This site asks a binder to solve two problems at once. Much of the surface is greasy, built from methionine side chains on helices and a neighboring loop, and it rewards close-fitting hydrophobic groups. Around that patch sit arginines and lysines, which call for negative charge or well-placed hydrogen bonds. The target is an SRPBCC family protein from Bacteroidota, and the binder is a nanobody, a single antibody domain that reaches its target mostly through three loops, CDR1 to CDR3. Every structure and every binding effect described here is inferred by computation; none has been observed in an experiment.

Target sequence: MSVLQARNEAIVNAPISTVWAIITDINLLHKINPGVIKATGRMDKQGEIRTCEMDNRGRKGTMTEKLIELVPEKKTVWAIENDTMGMSKMLKDPRFCFYLEKLGDNKTKIINESYYQPASLMVKIMNALMMKKKMRHIQEKILSNIKSLSEK

Starting nanobody: QVQLQESGGGLVQAGGSLRLSCAASGRTFSIFDMGWYRQAPGKERELVATIFVTGTTNYADSVRGRFTIARDNAKNTVYLQMNSLNPEDTAVYYCNAQPGFSYLEDEDDYWGQGTQVTVSS

Folding the sequences together gives this model.
């Protein structure tokens, strides 16, 4: 069973439909997710695959994810299918989730949660020392990007 | 902070082999993605090989099958085994450490001072 490792949230001054359109548009993913330089696939139908070209300051990789749960204007859950950076070897059942709550006609709460279990004692130590904090920082950037895109 | 020191460079005949080492000191070595870059005269620095915190490796096409990167977390050392060397492999080779799981521009990379590899015909 996956374990909640990082949770962050933001208030977006935009309609829930606008925020939903932003987080389900594959053409915007490179503007939302740090390190993604190109993305292909679909983000708007359950069971669809997205493939992201990643660039971590010159170290390139690819990550393929499946949208395993989608509830319109409420929830998305992504699972890693494959990656070239070894992430799936270190993490058991990694899941990355968005939740939306309508707060008003032009006000939406968005929550970003990351679930995984460390696959070894070594990874458990790394998770405590660095990975949880990095995940929260990445979530802050993702939510900031979504907010900026939604509020324009 | 992390200090990196390369060793094992030198002059070698074409077809020969060399093993580069990069000793790391400072922060915990096991949390870094490690890599080797090289820079030939008049060319831009290029990535040669990466070994992620996960142990997964990746190579530039020009060296795939000839070079092997490996890490020893107990000794805080990363290695580059270079086989079937040719004159085009002549360059200064740099060790690089990049914090693992980082996609944020505000985190620093760490670089060694470089070690010269010269492959003669």
């Amino acid at each position: 069973m996956s374990v909640l490792q990082a949770r962050n949230e933001a208030i977006v001054n935009a309609p829930i439909s606008t925020v939903w359109a932003i987080i389900t548009d594959i053409n915007l993913l490179h503007k939302i997710n740090p390190g993604v330089i190109k993305a292909t696939g679909r983000m708007d139908k359950q069971g669809e695959i997205r493939t992201c070209e990643m660039d971590n300051r010159g170290r390139k990789g690819t990550m393929t994810e499946k949208l395993i749960e989608l509830v319109p204007e409420k929830k998305t859950v992504w699972a890693i299918e494959n990656d070239t950076m070894g992430m799936s070897k270190m993490l058991k059942d990694p899941r990355f989730c968005f939740y939306l709550e309508k707060l008003g006609d032009n006000k939406t709460k968005i929550i970003n949660e990351s679930y995984y279990q460390p696959a070894s004692l070594m990874v458990k130590i790394m998770n405590a020392l660095m990975m949880k904090k990095k995940m929260r920082h990445i979530q802050e950037k993702i939510l900031s990007n979504i907010k900026s895109l939604s509020e324009k | 902070q992390v200090q990196l020191q390369e060793s094992g460079g030198g002059l070698v005949q074409a077809g020969g082999s060399l093993r580069l080492s990069c000793a790391a000191s400072g922060r915990t070595f096991s949390i870094f993605d490690m890599g080797w870059y090289r820079q030939a005269p008049g060319k831009e620095r290029e990535l040669v090989a990466t070994i992620f915190v996960t142990g997964t490796t990746n190579y530039a096409d020009s060296v795939r099958g000839r070079f092997t990167i490996a890490r020893d977390n107990a000794k805080n050392t990363v290695y580059l085994q270079m086989n079937s060397l040719n004159p085009e492999d002549t360059a200064v080779y740099y060790c690089n450490a990049q914090p693992g799981f980082s996609y944020l521009e505000d985190e620093d990379d760490y670089w060694g001072q470089g070690t010269q590899v010269t492959v003669s015909s």

Numbering runs sequentially along each chain. In the starting model, the binder's CDR1 places I31 against the target's M130 and D33 against R59. CDR2 lays F52 on M85, while T54 hydrogen-bonds to the M85 backbone. CDR3 does the most: N96 and Q98 hydrogen-bond to the strand residues R59 and N56, F101 sits among M87, M90, M130 and M131, L104 rests on H137, and E107 and D109 form salt bridges with K134 and R57. This design is the first lead.

### D to R at position 33

Carrying D to R at position 33, the binder is predicted to be greatly impaired in binding relative to the current lead, which stays in place. D33 is in CDR1, where it lies against the target's R59. The model finds no dependable placement for R33, so its new contacts are unknown. The likely problem is charge: an acid that suits R59 gives way to a second positive group, which should repel it.

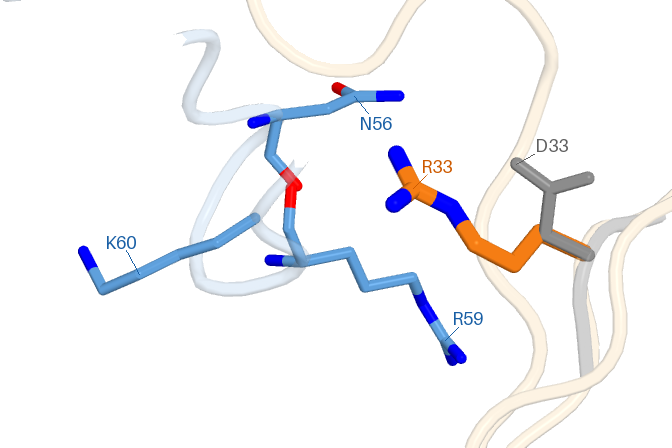
Close-up of D33R laid onto the earlier design's pose, with the old side chain gray, the new one orange and the target's N56, R59 and K60 blue. Each close-up shows one of several predicted models, with close polar atoms joined by dashes; a bond that most other predictions lack is treated as absent in the text.

### G to H at position 35

The swap of G to H at position 35 renders the binder far less sticky toward the target, by prediction, and the lead is unchanged. G35 closes CDR1 and only grazes the target's R59. Again the mutant has no reliable modelled pose. Since glycine has no side chain and histidine brings a whole ring, crowding is a reasonable inference, though the slight original contact cannot confirm it.

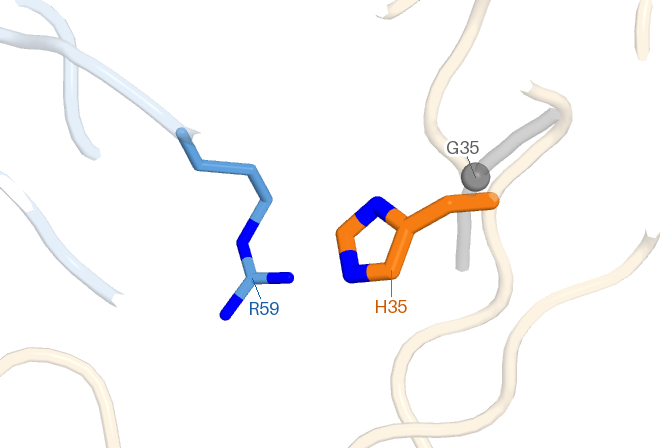
Close-up of G35H, with the target's R59.

### D to G at position 109

This variant changes D to G at position 109, and its predicted verdict is destabilizing for binding, so the lead stands. D109 lies late in CDR3 and forms a salt bridge with the target's R57. Glycine has no side chain with which to replace it. The pose of the mutant is uncertain, but the loss of a negative charge facing an arginine is the simplest explanation.

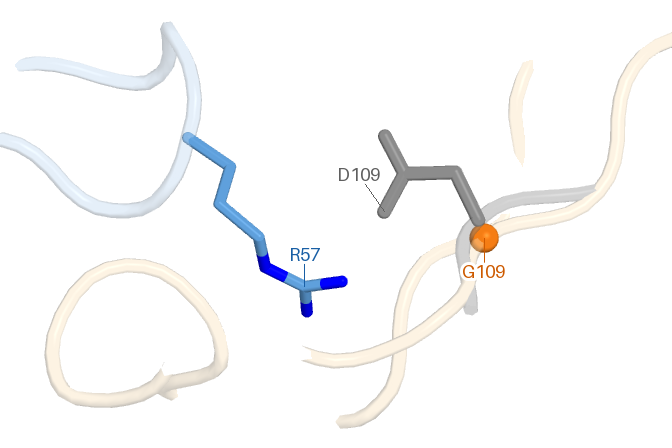
Close-up of D109G laid onto the earlier design's pose, with the target's R57.

### G to S at position 100

G to S at position 100: a much worse binder, as computed, and the lead is kept. G100 is in the middle of CDR3, with only slight contact to the target's M130 and K134. The model does not settle on a trustworthy pose for S100. Such faint contacts don't account for so large a predicted drop. Glycine's unusual backbone freedom may matter to the loop here, but that is a guess.

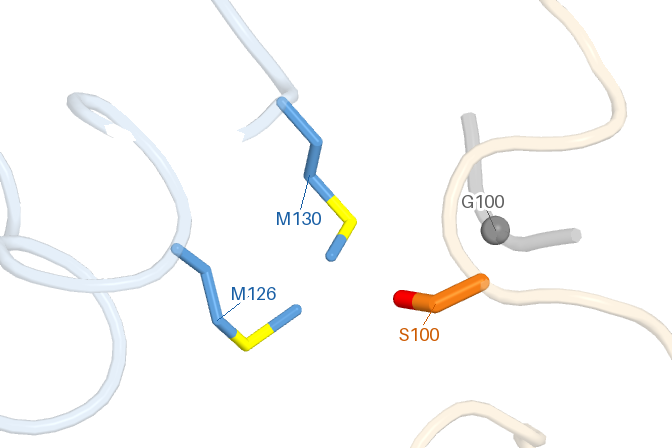
Close-up of G100S, with the target's M126 and M130.

### E to K at position 107

Carrying E to K at position 107, the binder is predicted to be impaired in binding, and the lead does not change. E107, in CDR3, makes a salt bridge with the target's K134, and its backbone hydrogen-bonds to R57. No clear pose emerges for K107. The inference from charge is direct: lysine puts a positive group where the old side chain had been neutralizing one.

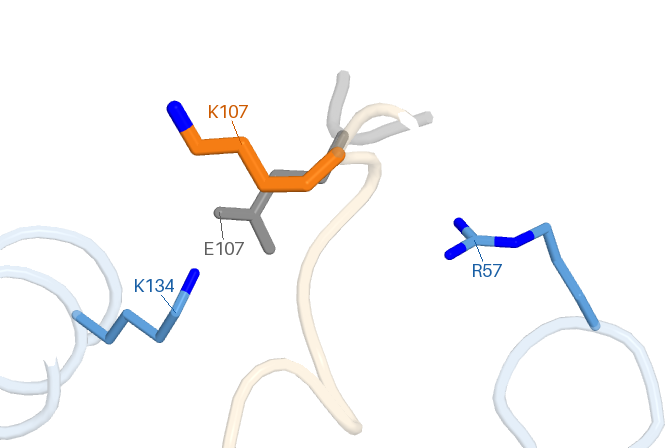
Close-up of E107K, with the target's R57 and K134.

### L to N at position 104

The swap of L to N at position 104 renders the binder less sticky toward the target, according to the prediction, and the lead holds. L104 sits in CDR3 against the target's H137. The contacts of N104 can't be read with confidence. Asparagine has no methyl groups to offer that surface, which probably makes it a poorer neighbor than leucine.

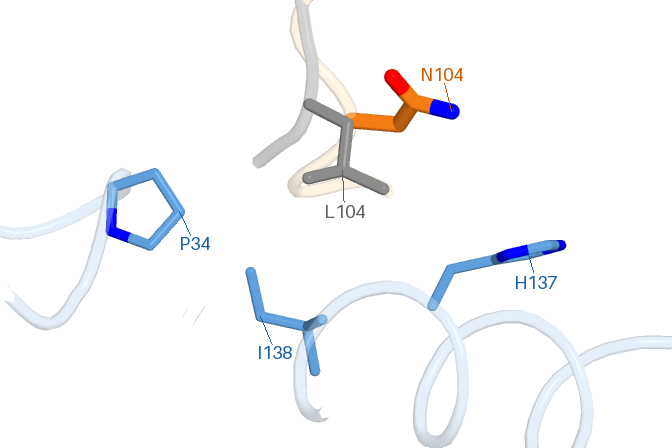
Close-up of L104N, with the target's P34, H137 and I138.

### F to Y at position 52 with L to T at position 104

This mutant carries two swaps, F to Y at position 52 and L to T at position 104. Its predicted verdict is stabilizing for binding, and it becomes the current lead. In CDR2, Y52 keeps the contact with the target's M85 that F52 had. In CDR3, T104 still rests on H137, and its backbone now hydrogen-bonds to R57. Elsewhere, the backbone of D33 gains a hydrogen bond to R59, while that of E107 loses its bond to R57. Threonine retains one methyl group, which may help it keep the H137 contact. The two swaps arrive together, so neither can claim the predicted gain.

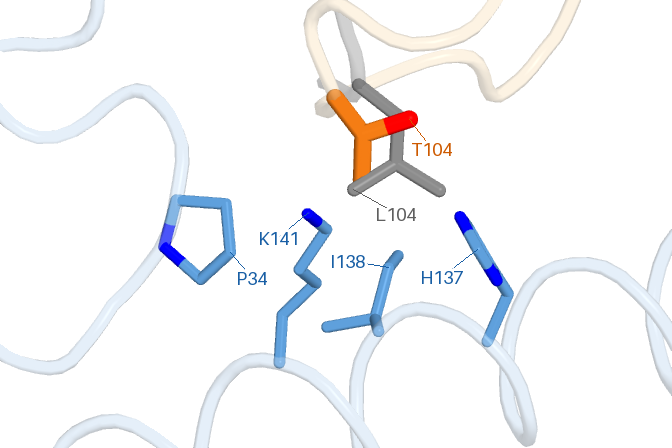
Close-up of L104T, with the target's P34, H137, I138 and K141.

### Y to F at position 103 with E to W at position 105

Y to F at position 103 plus E to W at position 105: a worse binder, by prediction, and the lead is retained. Both positions are in CDR3. Y103 touches the target's M54 and I138, whereas F103 moves to M85, M87 and M135. E105 only brushes R57, and W105 makes light contact with several residues without settling firmly on any. The whole pose shifts, D33 loses its contacts with R59, and Y52 leaves M85. A bulky tryptophan replacing a small acid may drive that shift, but the pair can't be separated.

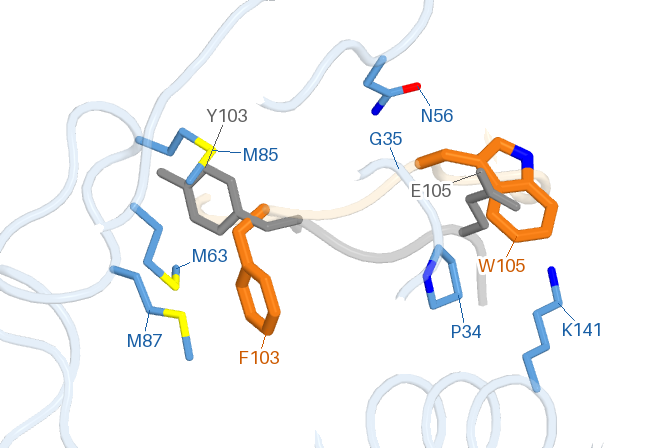
Close-up of Y103F and E105W, with the old binder laid onto the new pose and the target's P34, G35, N56, M63, M85, M87 and K141.

### I to F at position 31

Carrying I to F at position 31, the binder is predicted to be improved in binding, and this mutant takes over as the lead. I31, in CDR1, touches only M130 of the target. F31 reaches M126 and L129 as well, all part of the greasy patch. The larger aromatic side chain plausibly covers more of that surface. T104 also picks up a contact with P34.

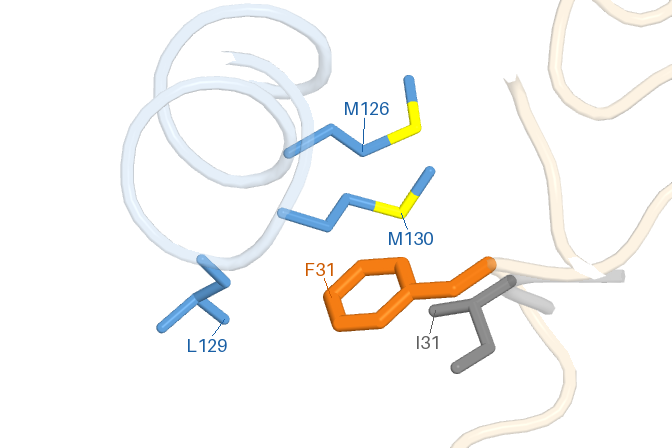
Close-up of I31F, with the target's M126, L129 and M130.

### E to D at position 105

The swap of E to D at position 105 renders the binder no more or less sticky toward the target, as modelled, so the lead stays. Both side chains only skim the target's R57 from CDR3. They carry the same charge and differ by a single carbon, which fits the flat result. T104 gains a contact with K141, with no visible benefit to the prediction.

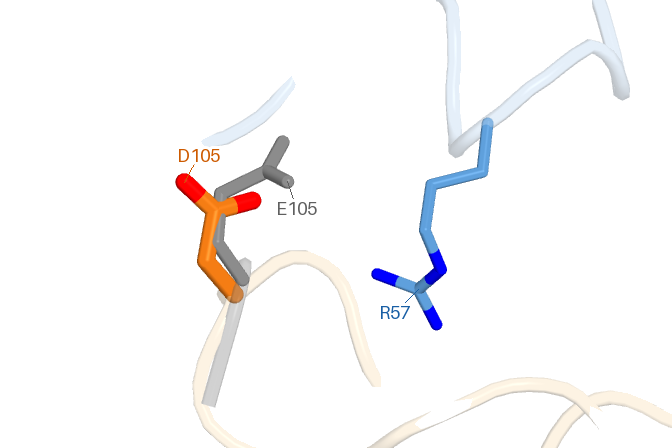
Close-up of E105D, with the target's R57.

### S to D at position 102

This variant changes S to D at position 102, and its predicted verdict is neutral for binding; the lead is not replaced. The backbone of this CDR3 residue hydrogen-bonds to the target's N56 before and after. D102 adds salt bridges with R57 and K134, which looks attractive next to two positive residues. Yet T50 loses its hydrogen bond to R59, Y103 leaves N56, and the backbone of T104 gives up its bond to R57. The new charge pairs are probably offset by these losses.

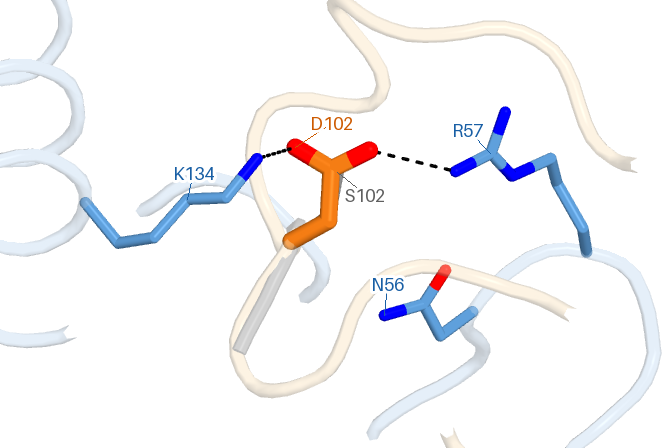
Close-up of S102D, with the target's N56, R57 and K134.

### T to A at position 54

T to A at position 54: a better binder, by prediction, and the new current lead. T54 is in CDR2, where its side chain hydrogen-bonds to the backbone of the target's M85 and touches G86 and M90. A54 loses the hydrogen bond but keeps both contacts. Nearby, V53 gains M90 and M126, and Y103 gains M87, while F101 lets go of M130. A small nonpolar side chain seems to suit this methionine-rich spot better than a polar one, even at the price of a hydrogen bond.

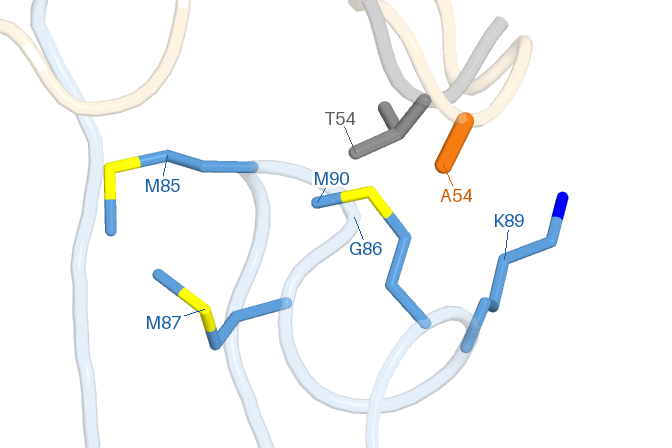
Close-up of T54A, with the target's M85, G86, M87, K89 and M90.

### D to W at position 33 with N to Y at position 96

Carrying D to W at position 33 and N to Y at position 96, the binder is predicted to be greatly impaired in binding, and the lead remains. W33 still lies against the target's R59, but the backbone hydrogen bond there is gone. N96, in CDR3, hydrogen-bonds to R59; Y96 turns to R57 instead. Y52 also loses M85, and V53 loses M90. New contacts, including a salt bridge from D108 to K134, don't rescue the prediction. Two large rings replacing two compact polar groups may disturb the fit around R59, though the blame can't be divided.

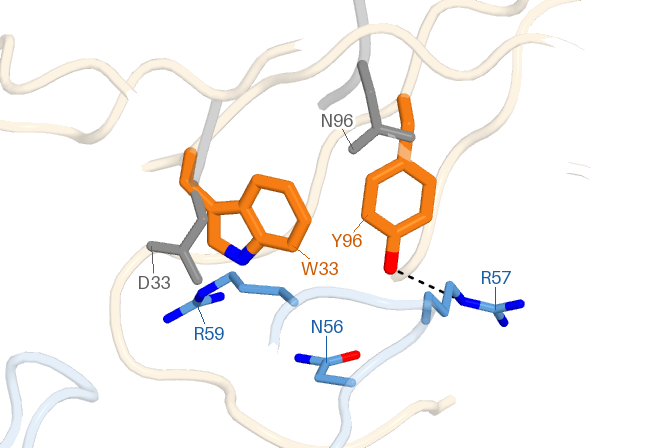
Close-up of N96Y and D33W, with the target's N56, R57 and R59.

### Q to L at position 98

The swap of Q to L at position 98 renders the binder stickier toward the target, by prediction, and it becomes the current lead. Q98, in CDR3, has side-chain hydrogen bonds to the target's N56 and also lies along R57 and R59. L98 gives up the hydrogen bonds and keeps both arginine contacts. Y37 gains a hydrogen bond to R59, and F101 gains L91, while S102 loses a hydrogen bond to R57. Leucine probably does well against the carbon-rich stretches of the arginine side chains, without a polar amide that needs partners.

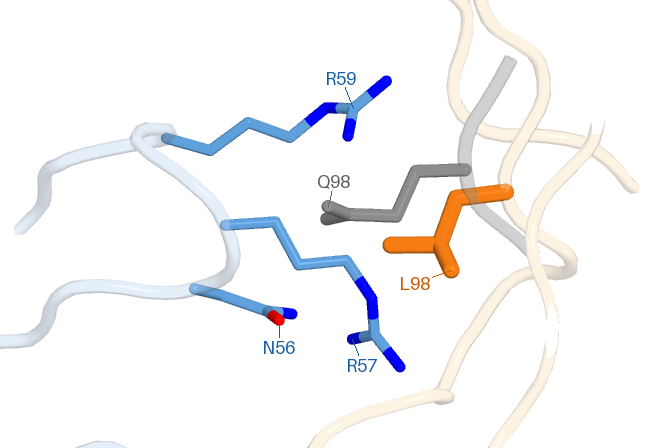
Close-up of Q98L, with the target's N56, R57 and R59.

### Y to V at position 52 with Y to Q at position 103

This variant changes Y to V at position 52 and Y to Q at position 103. Its predicted verdict is strongly destabilizing for binding, and the lead stands. V52 has only a faint contact with the target's M85, which Y52 covers properly. Q103 keeps I138 but loses M87. T50 also loses its hydrogen bond to R59. Both swaps remove an aromatic ring from a methionine-lined surface, a likely cause of the drop, but the model doesn't show which loss matters more.

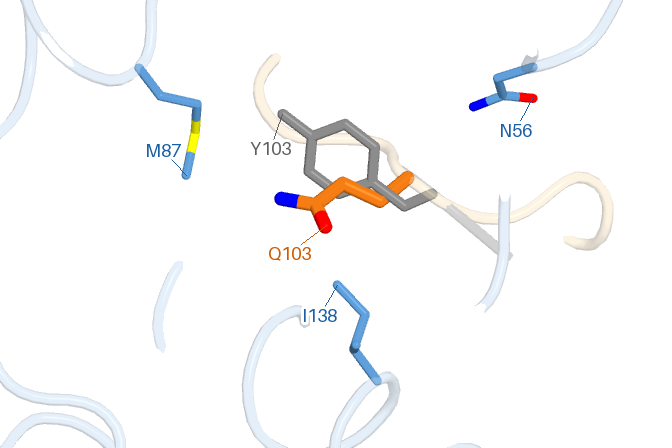
Close-up of Y103Q, with the target's N56, M87 and I138.

### N to G at position 96

N to G at position 96: a much worse binder, as computed, and the lead is unchanged. N96 hydrogen-bonds to the target's R59; G96 merely comes near it. The effects spread, as the D33 backbone loses its bond to R59, Y37 loses one to the R57 backbone, and F31 leaves L129. With no side chain, glycine can't supply the polar group that asparagine offers R59, which probably explains at least part of the drop.

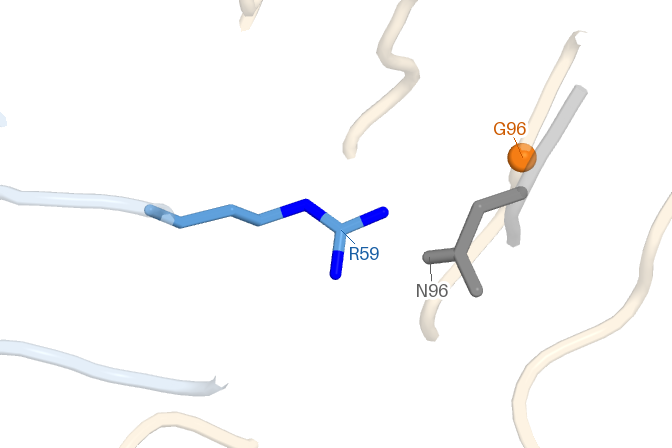
Close-up of N96G, with the target's R59.

### E to D at position 105, on the newer lead

Carrying E to D at position 105, the binder is predicted to be unchanged in binding, and the lead stays. The swap is now made alongside F31, A54 and L98, but the local picture is familiar: either acid just skims the target's R57. T104 gains a contact with I138. Equal charge and nearly equal size again fit the neutral prediction.

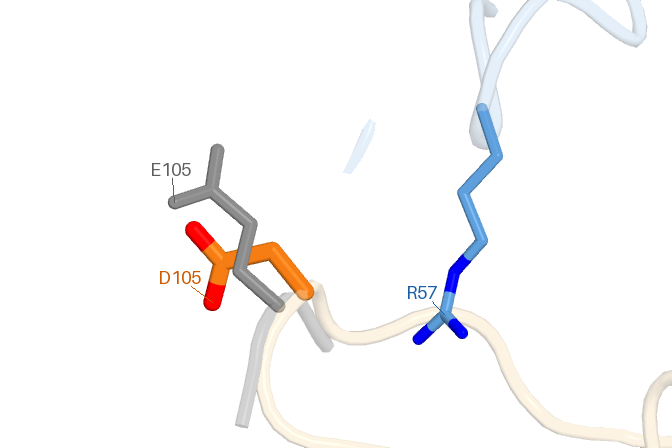
Close-up of E105D, with the target's R57.

### T to V at position 104

The swap of T to V at position 104 renders the binder no more or less sticky toward the target, by prediction, and the lead is kept. T104 touches the target's P34, H137 and K141 and hydrogen-bonds to H137. V104 loses that hydrogen bond, adds I138, and keeps the backbone bond to R57. The two side chains are close in size, and the extra greasy contact may balance the lost polar one.

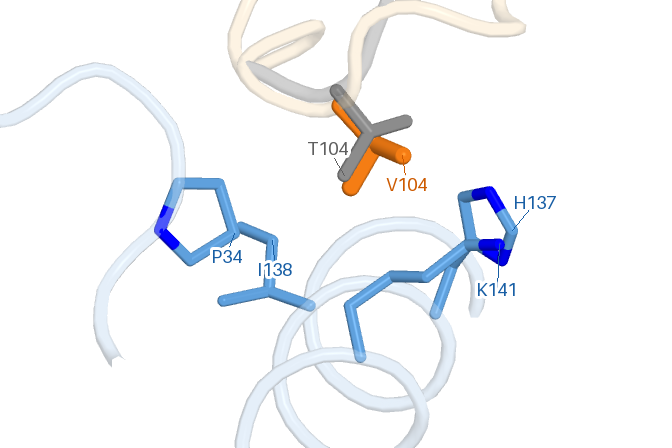
Close-up of T104V, with the target's P34, H137, I138 and K141.

### The best design and what the site wants

The best design is the lead that emerges from Q98L. It carries I31F, F52Y, T54A, Q98L and L104T, and is predicted to bind far better than the starting nanobody.

Final nanobody: QVQLQESGGGLVQAGGSLRLSCAASGRTFSFFDMGWYRQAPGKERELVATIYVAGTTNYADSVRGRFTIARDNAKNTVYLQMNSLNPEDTAVYYCNALPGFSYTEDEDDYWGQGTQVTVSS

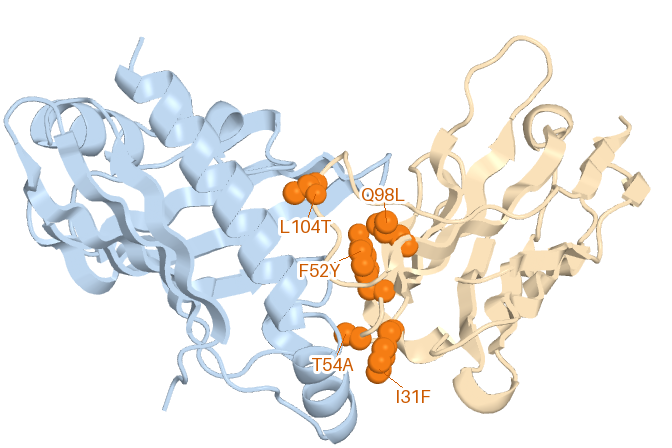
The whole final complex, with the target pale blue, the binder pale orange and the side chains that differ from the start shown as orange spheres.

The predictions favor a binder that treats this site as a greasy patch with a positively charged rim. Over the target's methionines, they favor a large aromatic at 31 and a small nonpolar residue at 54. Aromatic rings at 52 and 103 also look useful, but the evidence there comes only from paired swaps.

Around R57 and R59, the predictions favor asparagine at 96, leucine at 98 and an acid at 109. Aspartate at 33 also looks best kept: arginine there is predicted to be much worse, while tryptophan was tried only together with a change at 96. Glutamate at 107 suits K134, and lysine in its place does not. At 104, near H137, threonine and valine look interchangeable, and asparagine fares poorly in the earlier background.

The designs to avoid, by these predictions, put positive charge against the rim or add side chains at G35 or G100. Extra polar contacts are no guarantee either: aspartate at 102 gains salt bridges without a predicted benefit, and the swaps at 54 and 98 give up hydrogen bonds yet are predicted to bind better. Here, a good hydrophobic fit can be worth more than one more polar contact.